Student: The target is an anti-sigma factor antagonist from Chromatiaceae, possibly one domain of it: MILEHHQQQGVDIVHLPARLVMANSAQAREELKQIIVSGNGKVVVDLSATNFMDSSGLAVIVVALEVAHNMQGDLYLTRMSNTIRALFELTRLHTVFQIFDDPASAIEAYQ

The starting design is an antibody Fv: VH: QVQLVQSGAEVKKPGASVKVSCKAFGYTFTDYYIHWVRQAPGQGLEWVGWIDPEEGVTNYAQKFQGRVTMTRDTSISTAYMELSRLRSDDTAVYYCAREIFLFVDEDIWGQGTMVTVSS VL: DIQMTQSPSSVSASVGDRVTIACRASESIYFFLNWYQQRPGKAPQLLIYAASNLHSGVPSRFSGSGSGTDFTLTINSLQPEDFATYYCQQLMDDPLTFGGGTKLEIK

The two are predicted to dock like this:
Amino acid sequence: MILEHHQQQGVDIVHLPARLVMANSAQAREELKQIIVSGNGKVVVDLSATNFMDSSGLAVIVVALEVAHNMQGDLYLTRMSNTIRALFELTRLHTVFQIFDDPASAIEAYQ
Amino acid sequence: QVQLVQSGAEVKKPGASVKVSCKAFGYTFTDYYIHWVRQAPGQGLEWVGWIDPEEGVTNYAQKFQGRVTMTRDTSISTAYMELSRLRSDDTAVYYCAREIFLFVDEDIWGQGTMVTVSS
Amino acid sequence: DIQMTQSPSSVSASVGDRVTIACRASESIYFFLNWYQQRPGKAPQLLIYAASNLHSGVPSRFSGSGSGTDFTLTINSLQPEDFATYYCQQLMDDPLTFGGGTKLEIK
């Protein structure tokens, strides 16, 4: 498994690896999908360890949001580096996801 | 300036191998995947595979699995693509291209390497 | 594999015309699609990334639209330098397949 996962206050919290790229994106997509469908659709993705992402990595996050939405849930992002945040802004993903500076705020938004 | 410079044209006989080089300038070579794309004369673009220069991990289109090997030498910022057991239908221009992260990266392709396979 | 179908395979047009080129994916690729221009004897050059965003230095007469499976490249008021071959490419999953290309020729 390449995703670290735990639950807090009824929310699934998933930590992405340092690099989310073509080499590991298929595995990451399946792991994240299984985490979401096994839960209640309240998901927070933590990018504090992530410093590198390509288009396949972005697709993992976009597909996961759709999975969460199909469960009447959502997927929040937290702790993005400036580089990753710039990537999301230029691809307009910042308009698609709710983004929080810290995990506590993201978890509270589900309460 | 950011650029990719490829080795020169090659003429090969069927059954031989060819190794094309792609040298990176002006950016951190290990930060970006290198993709290889080919184009037969008068035909469209065909994706061959990628290499992660940092880890050396590769992925190839199924069509080339078992015949293509992508490698790199990080000390000279150079990627390589070797294609073995050449056939006449491997005649193409072979491009290397740096992976584009949708927004921050300049679109960078090598100039192309013509590989001609003829008896 | 995700198949990319481009149409038309060729089009003849005059300077000043508006041209539309279509690209269809065999399954949803969301917005993970690029458009490229290739002039004869040259490497492809990126025109549009993420379906609709102009790459740096690309004239505003180019535009991209679509999401999911159906995508369009539009060129308003064709210029002489626009006569080239255009390719779409999906960036969703390996292999990162290209469309078959659309050759834009001067009438």
């Amino acid at each position: 498994m390449i995703l670290e996962h735990h639950q807090q206050q009824g929310v699934d919290i998933v930590h992405l690896p340092a690099r989310l790229v073509m080499a590991n994106s298929a595995q990451a997509r399946e792991e994240l999908k299984q985490i979401i469908v096994s839960g209640n659709g309240k998901v927070v993705v933590d990018l504090s360890a992530t410093n590198f992402m390509d288009s396949s990595g972005l697709a993992v996050i976009v597909v996961a949001l759709e999975v969460a939405h199909n469960m009447q849930g959502d997927l929040y992002l937290t702790r993005m580096s400036n580089t990753i945040r710039a990537l999301f802004e230029l691809t307009r993903l910042h308009t698609v996801f709710q983004i929080f500076d810290d995990p506590a705020s993201a978890i509270e938004a589900y309460q | 300036q950011v650029q990719l410079v490829q080795s020169g044209a090659e003429v090969k006989k069927p059954g031989a191998s060819v190794k094309v080089s792609c040298k990176a300038f002006g950016y951190t070579f290990t930060d970006y995947y290198i993709h290889w794309v080919r184009q037969a004369p008068g035909q469209g673009l065909e994706w061959v595979g990628w290499i992660d220069p940092e880890e050396g991990v590769t992925n190839y289109a199924q069509k080339f699995q078992g015949r293509v090997t992508m490698t790199r030498d990080t000390s000279i910022s150079t990627a390589y693509m070797e294609l073995s057991r050449l056939r006449s239908d491997d005649t193409a221009v072979y491009y290397c291209a740096r992976e584009i992260f949708l927004f921050v990266d300049e679109d960078i392709w090598g100039q192309g390497t013509m590989v001609t396979v003829s008896s | 594999d995700i198949q990319m179908t481009q149409s038309p395979s060729s089009v003849s047009a005059s300077v000043g015309d508006r041209v539309t080129i279509a690209c269809r994916a065999s399954e949803s690729i969301y917005f993970f699609l690029n458009w490229y221009q290739q002039r004869p004897g040259k490497a492809p050059q990126l025109l549009i990334y993420a379906a609709s965003n102009l790459h740096s230095g690309v004239p505003s007469r180019f535009s991209g639209s679509g999401s999911g499976t159906d995508f369009t490249l539009t060129i308003n008021s064709l210029q002489p330098e626009d006569f080239a071959t255009y390719y779409c490419q999906q960036l969703m999953d390996d292999p990162l397949t290209f469309g078959g290309g659309t050759k834009l020729e001067i009438k």

How does it sit on the target?

Tutor: The structures and binding effects here all come from computation, with nothing measured. Binder residues carry HC or LC for heavy or light chain, numbered sequentially along each; unprefixed residues are the target's.

HC Y33, HC H35, HC W50 and LC L96 surround M22 in a target loop. LC Y30, LC F31 and LC F32 meet the helix bearing V62, while HC CDR3 reaches L87, L90 and T91. Acidic binder residues form salt bridges with R19 and R29.

Student: What does LC Y49H do?

Tutor: This framework tyrosine only grazes L90. Predicted binding is about unchanged, so the parent sequence stays. Histidine makes no lasting contact, and there is probably little to lose.

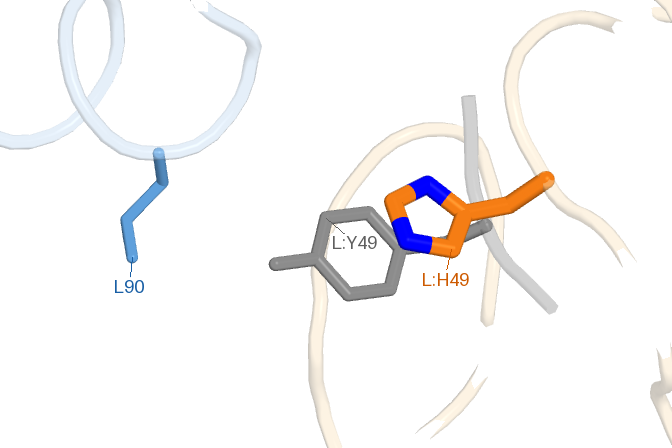
LC Y49H near target L90, with the old side chain gray, the new one orange and target residues blue. In every panel, a dashed line is a polar contact in that particular model; the text counts only contacts that most of the models share.

Student: And LC F32W?

Tutor: The phenylalanine lies against L58, A59 and V62. The mutant is a poorer predicted binder and is dropped. It cannot be placed reliably on the target; perhaps the larger indole does not fit against the helix.

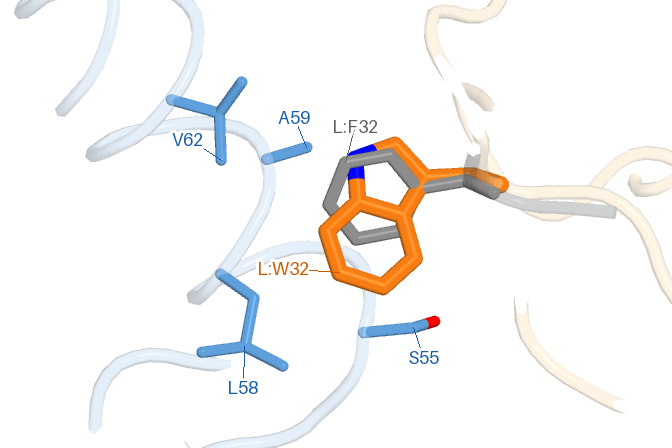
LC F32W laid onto the parent's pose, with target S55, L58, A59 and V62.

Student: What about LC L91D with LC D94E?

Tutor: LC L91 contacts S55, including a backbone hydrogen bond, and LC D94 brushes M22. The pair is predicted to boost binding greatly and gives the new parent sequence. LC D91 adds a side-chain hydrogen bond to S55 and a backbone bond to S56. LC E94 rests against M22, which HC E99 leaves. A small hydrogen-bond acceptor plausibly suits these serines at the start of a helix, though either mutation could contribute.

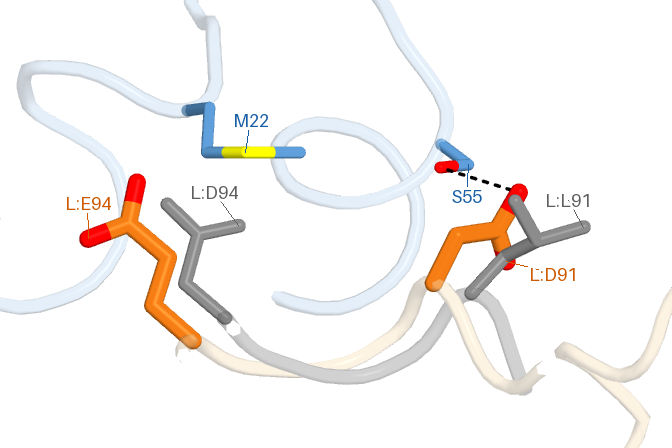
LC L91D and LC D94E with target M22 and S55.

Student: How do HC F101L and LC M92F fare?

Tutor: In this parent, HC F101 touches F52 and T83, while LC M92 skims R29, S56, A59 and V63. The mutant is a better predicted binder, and both mutations carry forward. HC L101 meets F52 and D54. LC F92 covers R29, A59 and V63 and makes a backbone hydrogen bond to R29, although LC D91 loses its bond to S56. The ring may fill a surface that flexible methionine covers loosely, but its effect is not isolated.

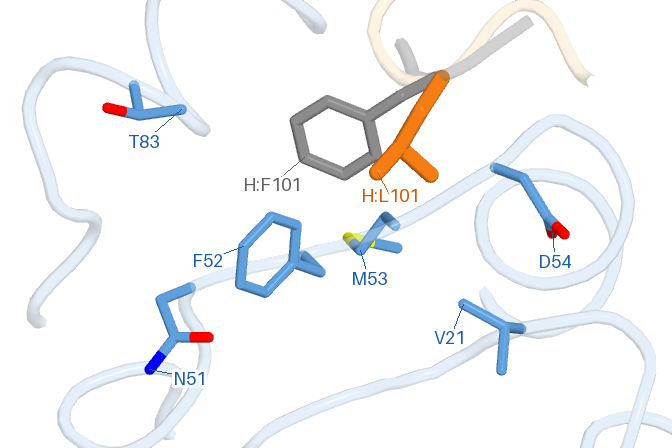
HC F101L with target V21, N51, F52, M53, D54 and T83.

Student: What comes of HC L102I with LC S52T?

Tutor: HC L102 sits against T83 and L87, and LC S52 just reaches R92. Predicted binding holds about level, and neither mutation is kept. The isoleucine contacts S55, L58, L87 and T91, while the threonine has no stable partner. The contacts do not explain why wider packing brings no gain.

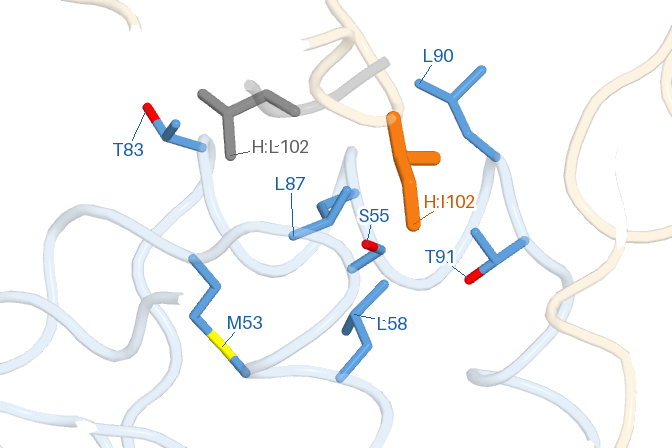
HC L102I with target residues including S55, L58, T83, L87 and T91.

Student: What about HC W50M?

Tutor: The tryptophan covers M22 and A23. Replacing it is predicted to diminish binding, so it stays. Methionine reaches both residues, but HC Y33 loses contact with M22. The broad, rigid ring may help organize the pocket around that loop.

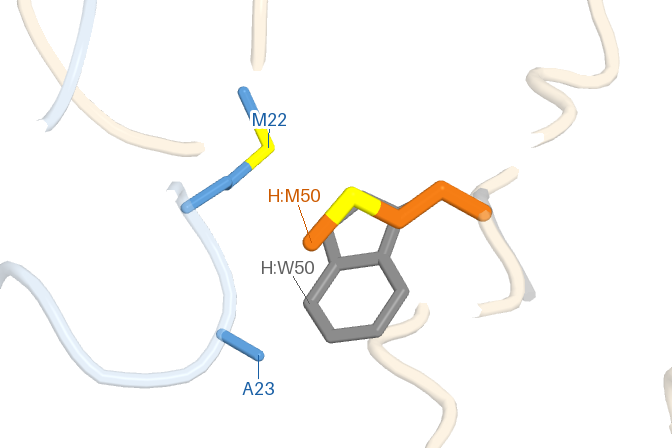
HC W50M with target M22 and A23.

Student: And HC E99V, LC D91I and LC F92L together?

Tutor: HC E99 lies near the similarly charged D54, LC D91 bonds to S55, and LC F92 spans R29, A59 and V63. This mutant is a far poorer predicted binder and is set aside. Valine finds no steady partner, isoleucine only grazes S55 and S56, and leucine keeps the R29 backbone bond but packs against A59 alone. Lost hydrogen bonds and packing probably outweigh any relief of repulsion.

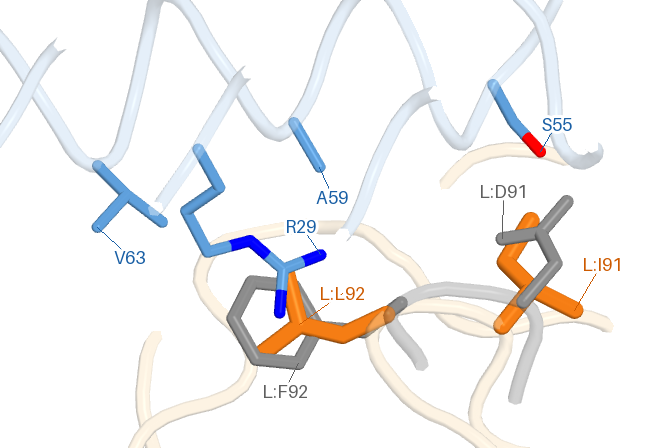
LC F92L and LC D91I with target R29, S55, A59 and V63.

Student: What happens with HC Y33W and LC Y30K?

Tutor: HC Y33 contacts V21 and M22 and hydrogen-bonds to the A23 backbone. LC Y30 lies along V62, V63 and E66, hydrogen-bonding to the last. The pair is predicted to diminish binding sharply and is discarded. No dependable pose emerges, so crowding by tryptophan and loss of helix packing are only possible causes.

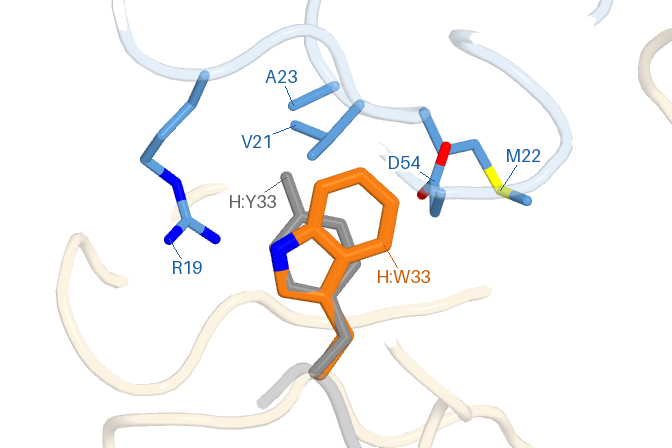
HC Y33W with target R19, V21, M22, A23 and D54.

Student: How about HC V104E, LC F92A and LC D93T?

Tutor: HC V104 rests on L90, LC F92 covers R29, A59 and V63, and LC D93 now only brushes R29. The result is a much poorer predicted binder, so the parent sequence stands. Its placement is uncertain. Putting a charge beside a leucine and removing an aromatic ring could both be costly.

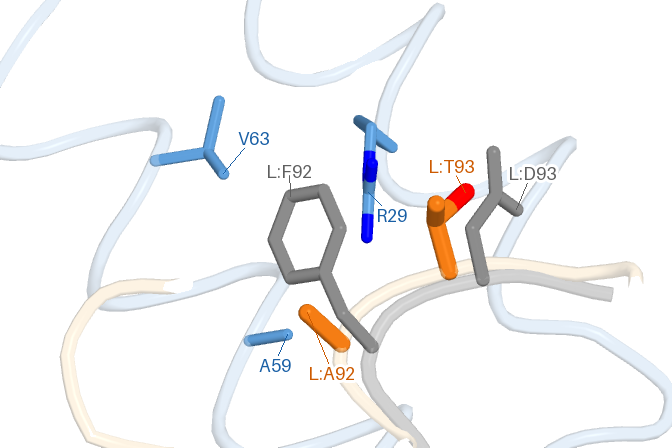
LC F92A and LC D93T with target R29, A59 and V63.

Student: What of LC Y30A, LC N53Y and LC E94D?

Tutor: LC Y30 holds V62, V63 and E66, LC N53 hydrogen-bonds to R92, and LC E94 lightly touches M22 in this parent. Together the mutations are predicted to diminish binding greatly, and none is retained. The complex is too uncertain to read. Alanine presumably gives up helix packing, but the other changes may share responsibility.

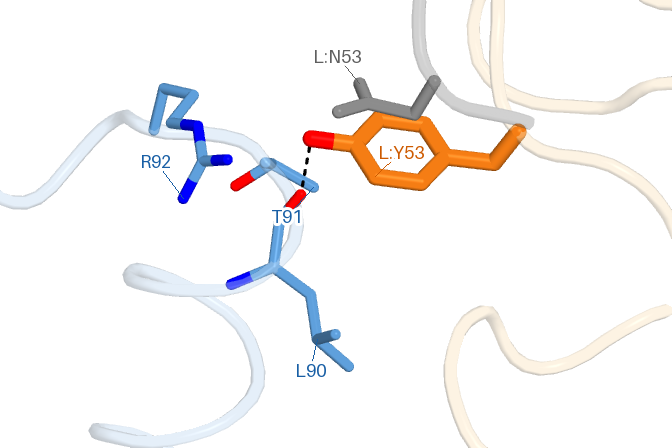
LC N53Y with target L90, T91 and R92.

Student: And HC Y33F, HC E99A and LC N53L?

Tutor: HC Y33 touches V21 and M22 and bonds to A23, HC E99 neighbors D54, and LC N53 bonds to R92. The mutant is a comparable predicted binder, leaving the parent sequence in place. Phenylalanine lies against V21, M22 and A23, alanine has no regular contact, and leucine skims L90 and T91. The two hydrogen bonds may be dispensable, or removing the charge may offset their loss.

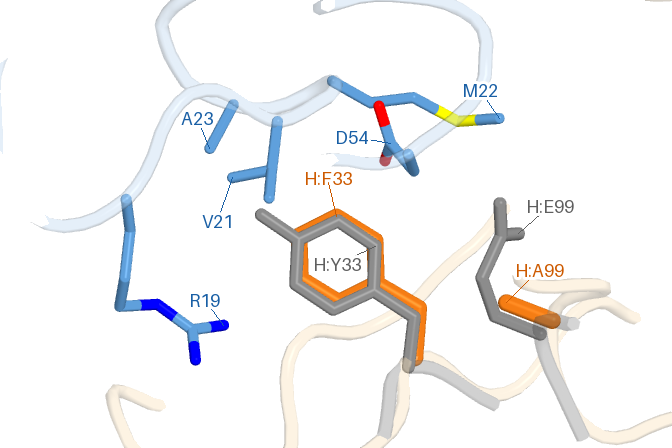
HC Y33F and HC E99A with target R19, V21, M22, A23 and D54.

Student: What does HC W50Y do?

Tutor: The tryptophan again starts against M22 and A23. Tyrosine makes a poorer predicted binder and is not kept. It touches M22 and hydrogen-bonds to its backbone, but loses A23. Taken with the methionine result, this suggests that the indole's shape matters more than an added polar bond.

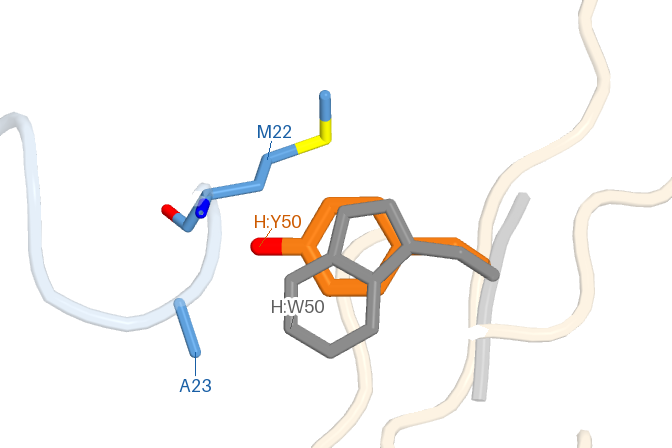
HC W50Y with target M22 and A23.

Student: How do HC E99F, LC N53I and LC D91L turn out?

Tutor: HC E99 is close to D54, while LC N53 and LC D91 hydrogen-bond to R92 and S55 respectively. The combination is predicted to diminish binding severely and is dropped. Phenylalanine makes no consistent contact, isoleucine rests on L90, and leucine keeps only the backbone bond to S55. LC F92 also loses its bond to R29. Removing the aspartate is again a suspect, though not the only one.

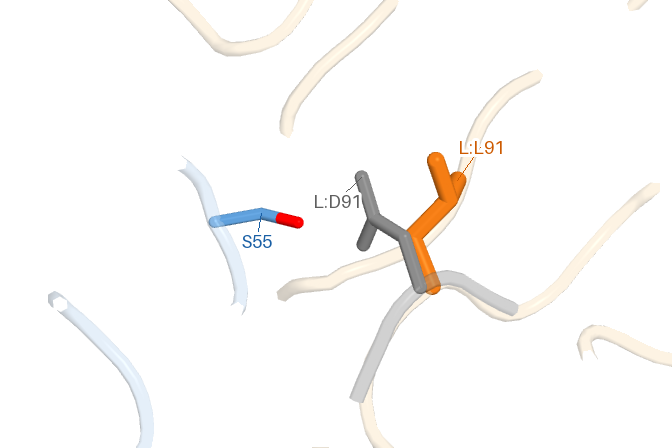
LC D91L with target S55.

Student: What about HC L101F with LC N53L?

Tutor: HC L101 contacts F52 and D54, and LC N53 bonds to R92. Predicted binding hardly moves, so the parent sequence remains. The restored phenylalanine meets M53 and D54, and the new leucine meets L90. Both positions seem tolerant, unless opposing effects cancel.

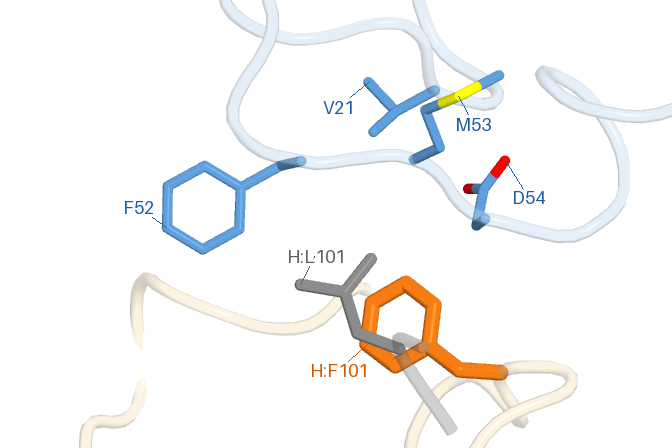
HC L101F with target V21, F52, M53 and D54.

Student: And HC Y33F, HC I100V and LC F31I?

Tutor: HC Y33 engages V21, M22 and the A23 backbone, HC I100 has no steady target partner, and LC F31 touches V62 and L93. This mutant is a better predicted binder and becomes the parent sequence. HC F33 rests on A23, HC V100 grazes D54, and LC I31 keeps L93. These sparser contacts do not explain the gain; the loops may simply fit together more comfortably.

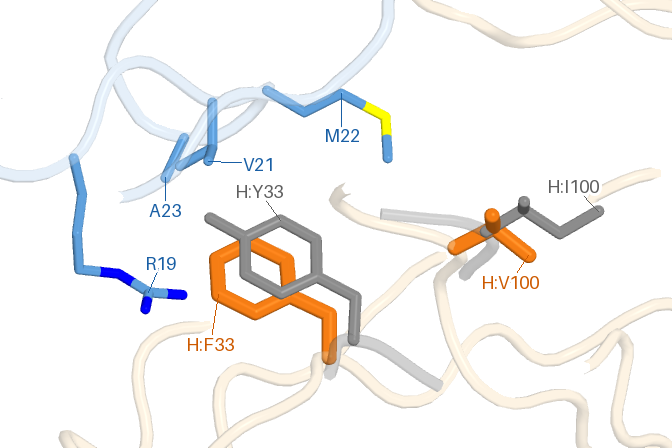
HC Y33F and HC I100V with target R19, V21, M22 and A23.

Student: What follows from LC D91R with LC L96M?

Tutor: LC D91 hydrogen-bonds to S55 through both backbone and side chain, and LC L96 touches M22. The pair is predicted to diminish binding and is left behind. Methionine preserves the M22 contact, but arginine merely brushes S55 and S56. That points toward the lost serine bonds, without clearing the methionine.

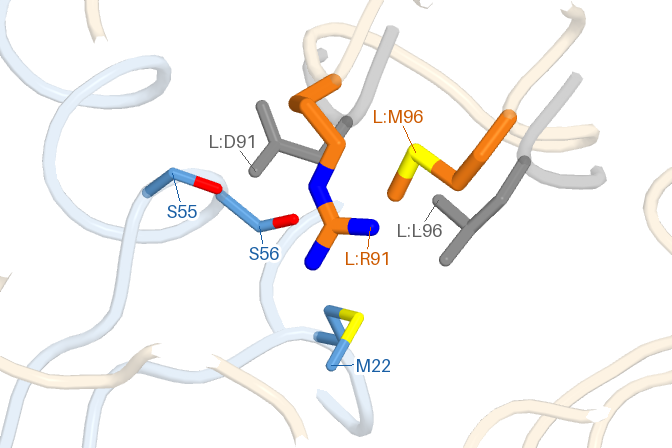
LC D91R and LC L96M with target M22, S55 and S56.

Student: How about LC P95T?

Tutor: The proline has no persistent target contact. The mutation is predicted to boost binding and joins the parent sequence. Threonine makes no such contact either. Elsewhere, HC D52 regains its salt bridge with R19, HC F103 leaves S55 and L58, and LC L96 leaves M22. The benefit is probably indirect, perhaps from releasing proline's constraint on the loop backbone.

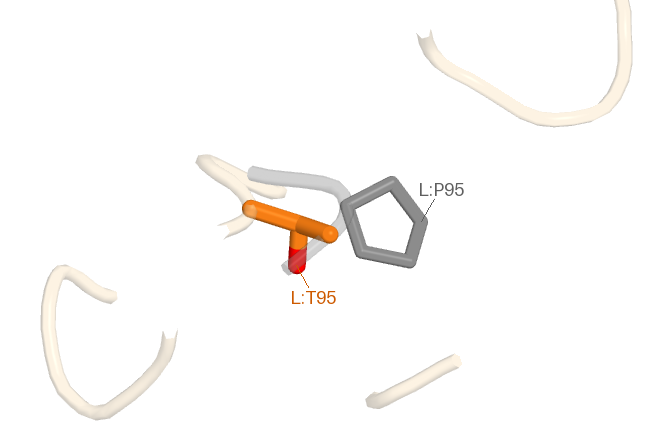
LC P95T, with no target residue close enough to be drawn.

Student: What do HC D31K and LC Y30K do?

Tutor: HC D31 just reaches F52, and LC Y30 lies along V62, V63 and E66. Predicted binding is much the same, and neither is adopted. HC K31 rests against F52, while LC K30 keeps V62 and forms a salt bridge with E66, possibly compensating for the lost ring. This hints that HC Y33W is the costlier partner in the earlier LC Y30K mutant, although the parents differ.

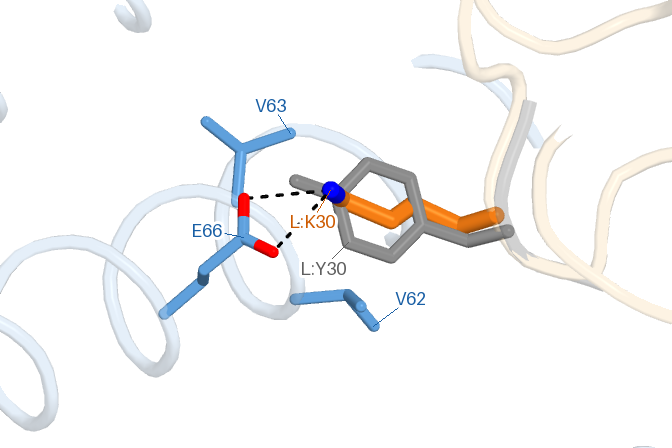
LC Y30K with target V62, V63 and E66.

Student: Which design is best overall?

Tutor: It carries HC Y33F, HC I100V, HC F101L, LC F31I, LC L91D, LC M92F, LC D94E and LC P95T. It is a far better predicted binder than the start, with a confidently modelled interface. Its sequence is: VH: QVQLVQSGAEVKKPGASVKVSCKAFGYTFTDYFIHWVRQAPGQGLEWVGWIDPEEGVTNYAQKFQGRVTMTRDTSISTAYMELSRLRSDDTAVYYCAREVLLFVDEDIWGQGTMVTVSS VL: DIQMTQSPSSVSASVGDRVTIACRASESIYIFLNWYQQRPGKAPQLLIYAASNLHSGVPSRFSGSGSGTDFTLTINSLQPEDFATYYCQQDFDETLTFGGGTKLEIK

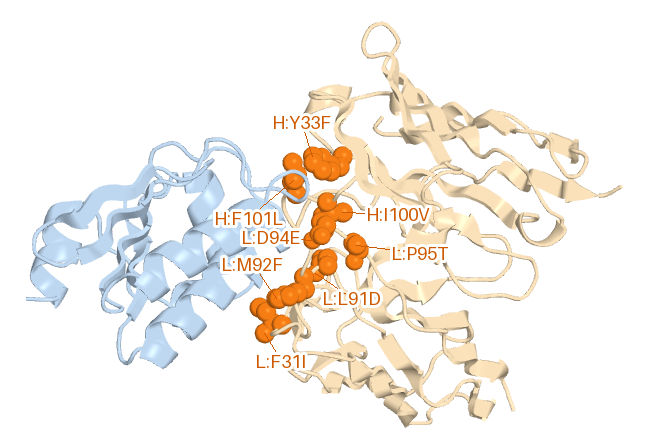
The final complex, with the target pale blue, the binder pale orange and side chains that differ from the start as orange spheres.

Student: What does this target want from a binder?

Tutor: The predictions favor aromatic packing on two patches. At the M22 loop, that means tryptophan at HC 50 and phenylalanine or tyrosine at HC 33. Along the helix bearing A59 and V62, it means phenylalanine at LC 32 and LC 92, with tyrosine or possibly lysine at LC 30 to engage E66. Between the patches, they favor designs with aspartate at LC 91 hydrogen-bonding to S55, and threonine over proline at nearby LC 95.

They disfavor tryptophan at LC 32 and methionine or tyrosine at HC 50. Less certainly, since these changes come in combinations, they argue against hydrophobic or positive side chains at LC 91, smaller ones at LC 92, alanine at LC 30, tryptophan at HC 33, and an acid at HC 104 beside L90.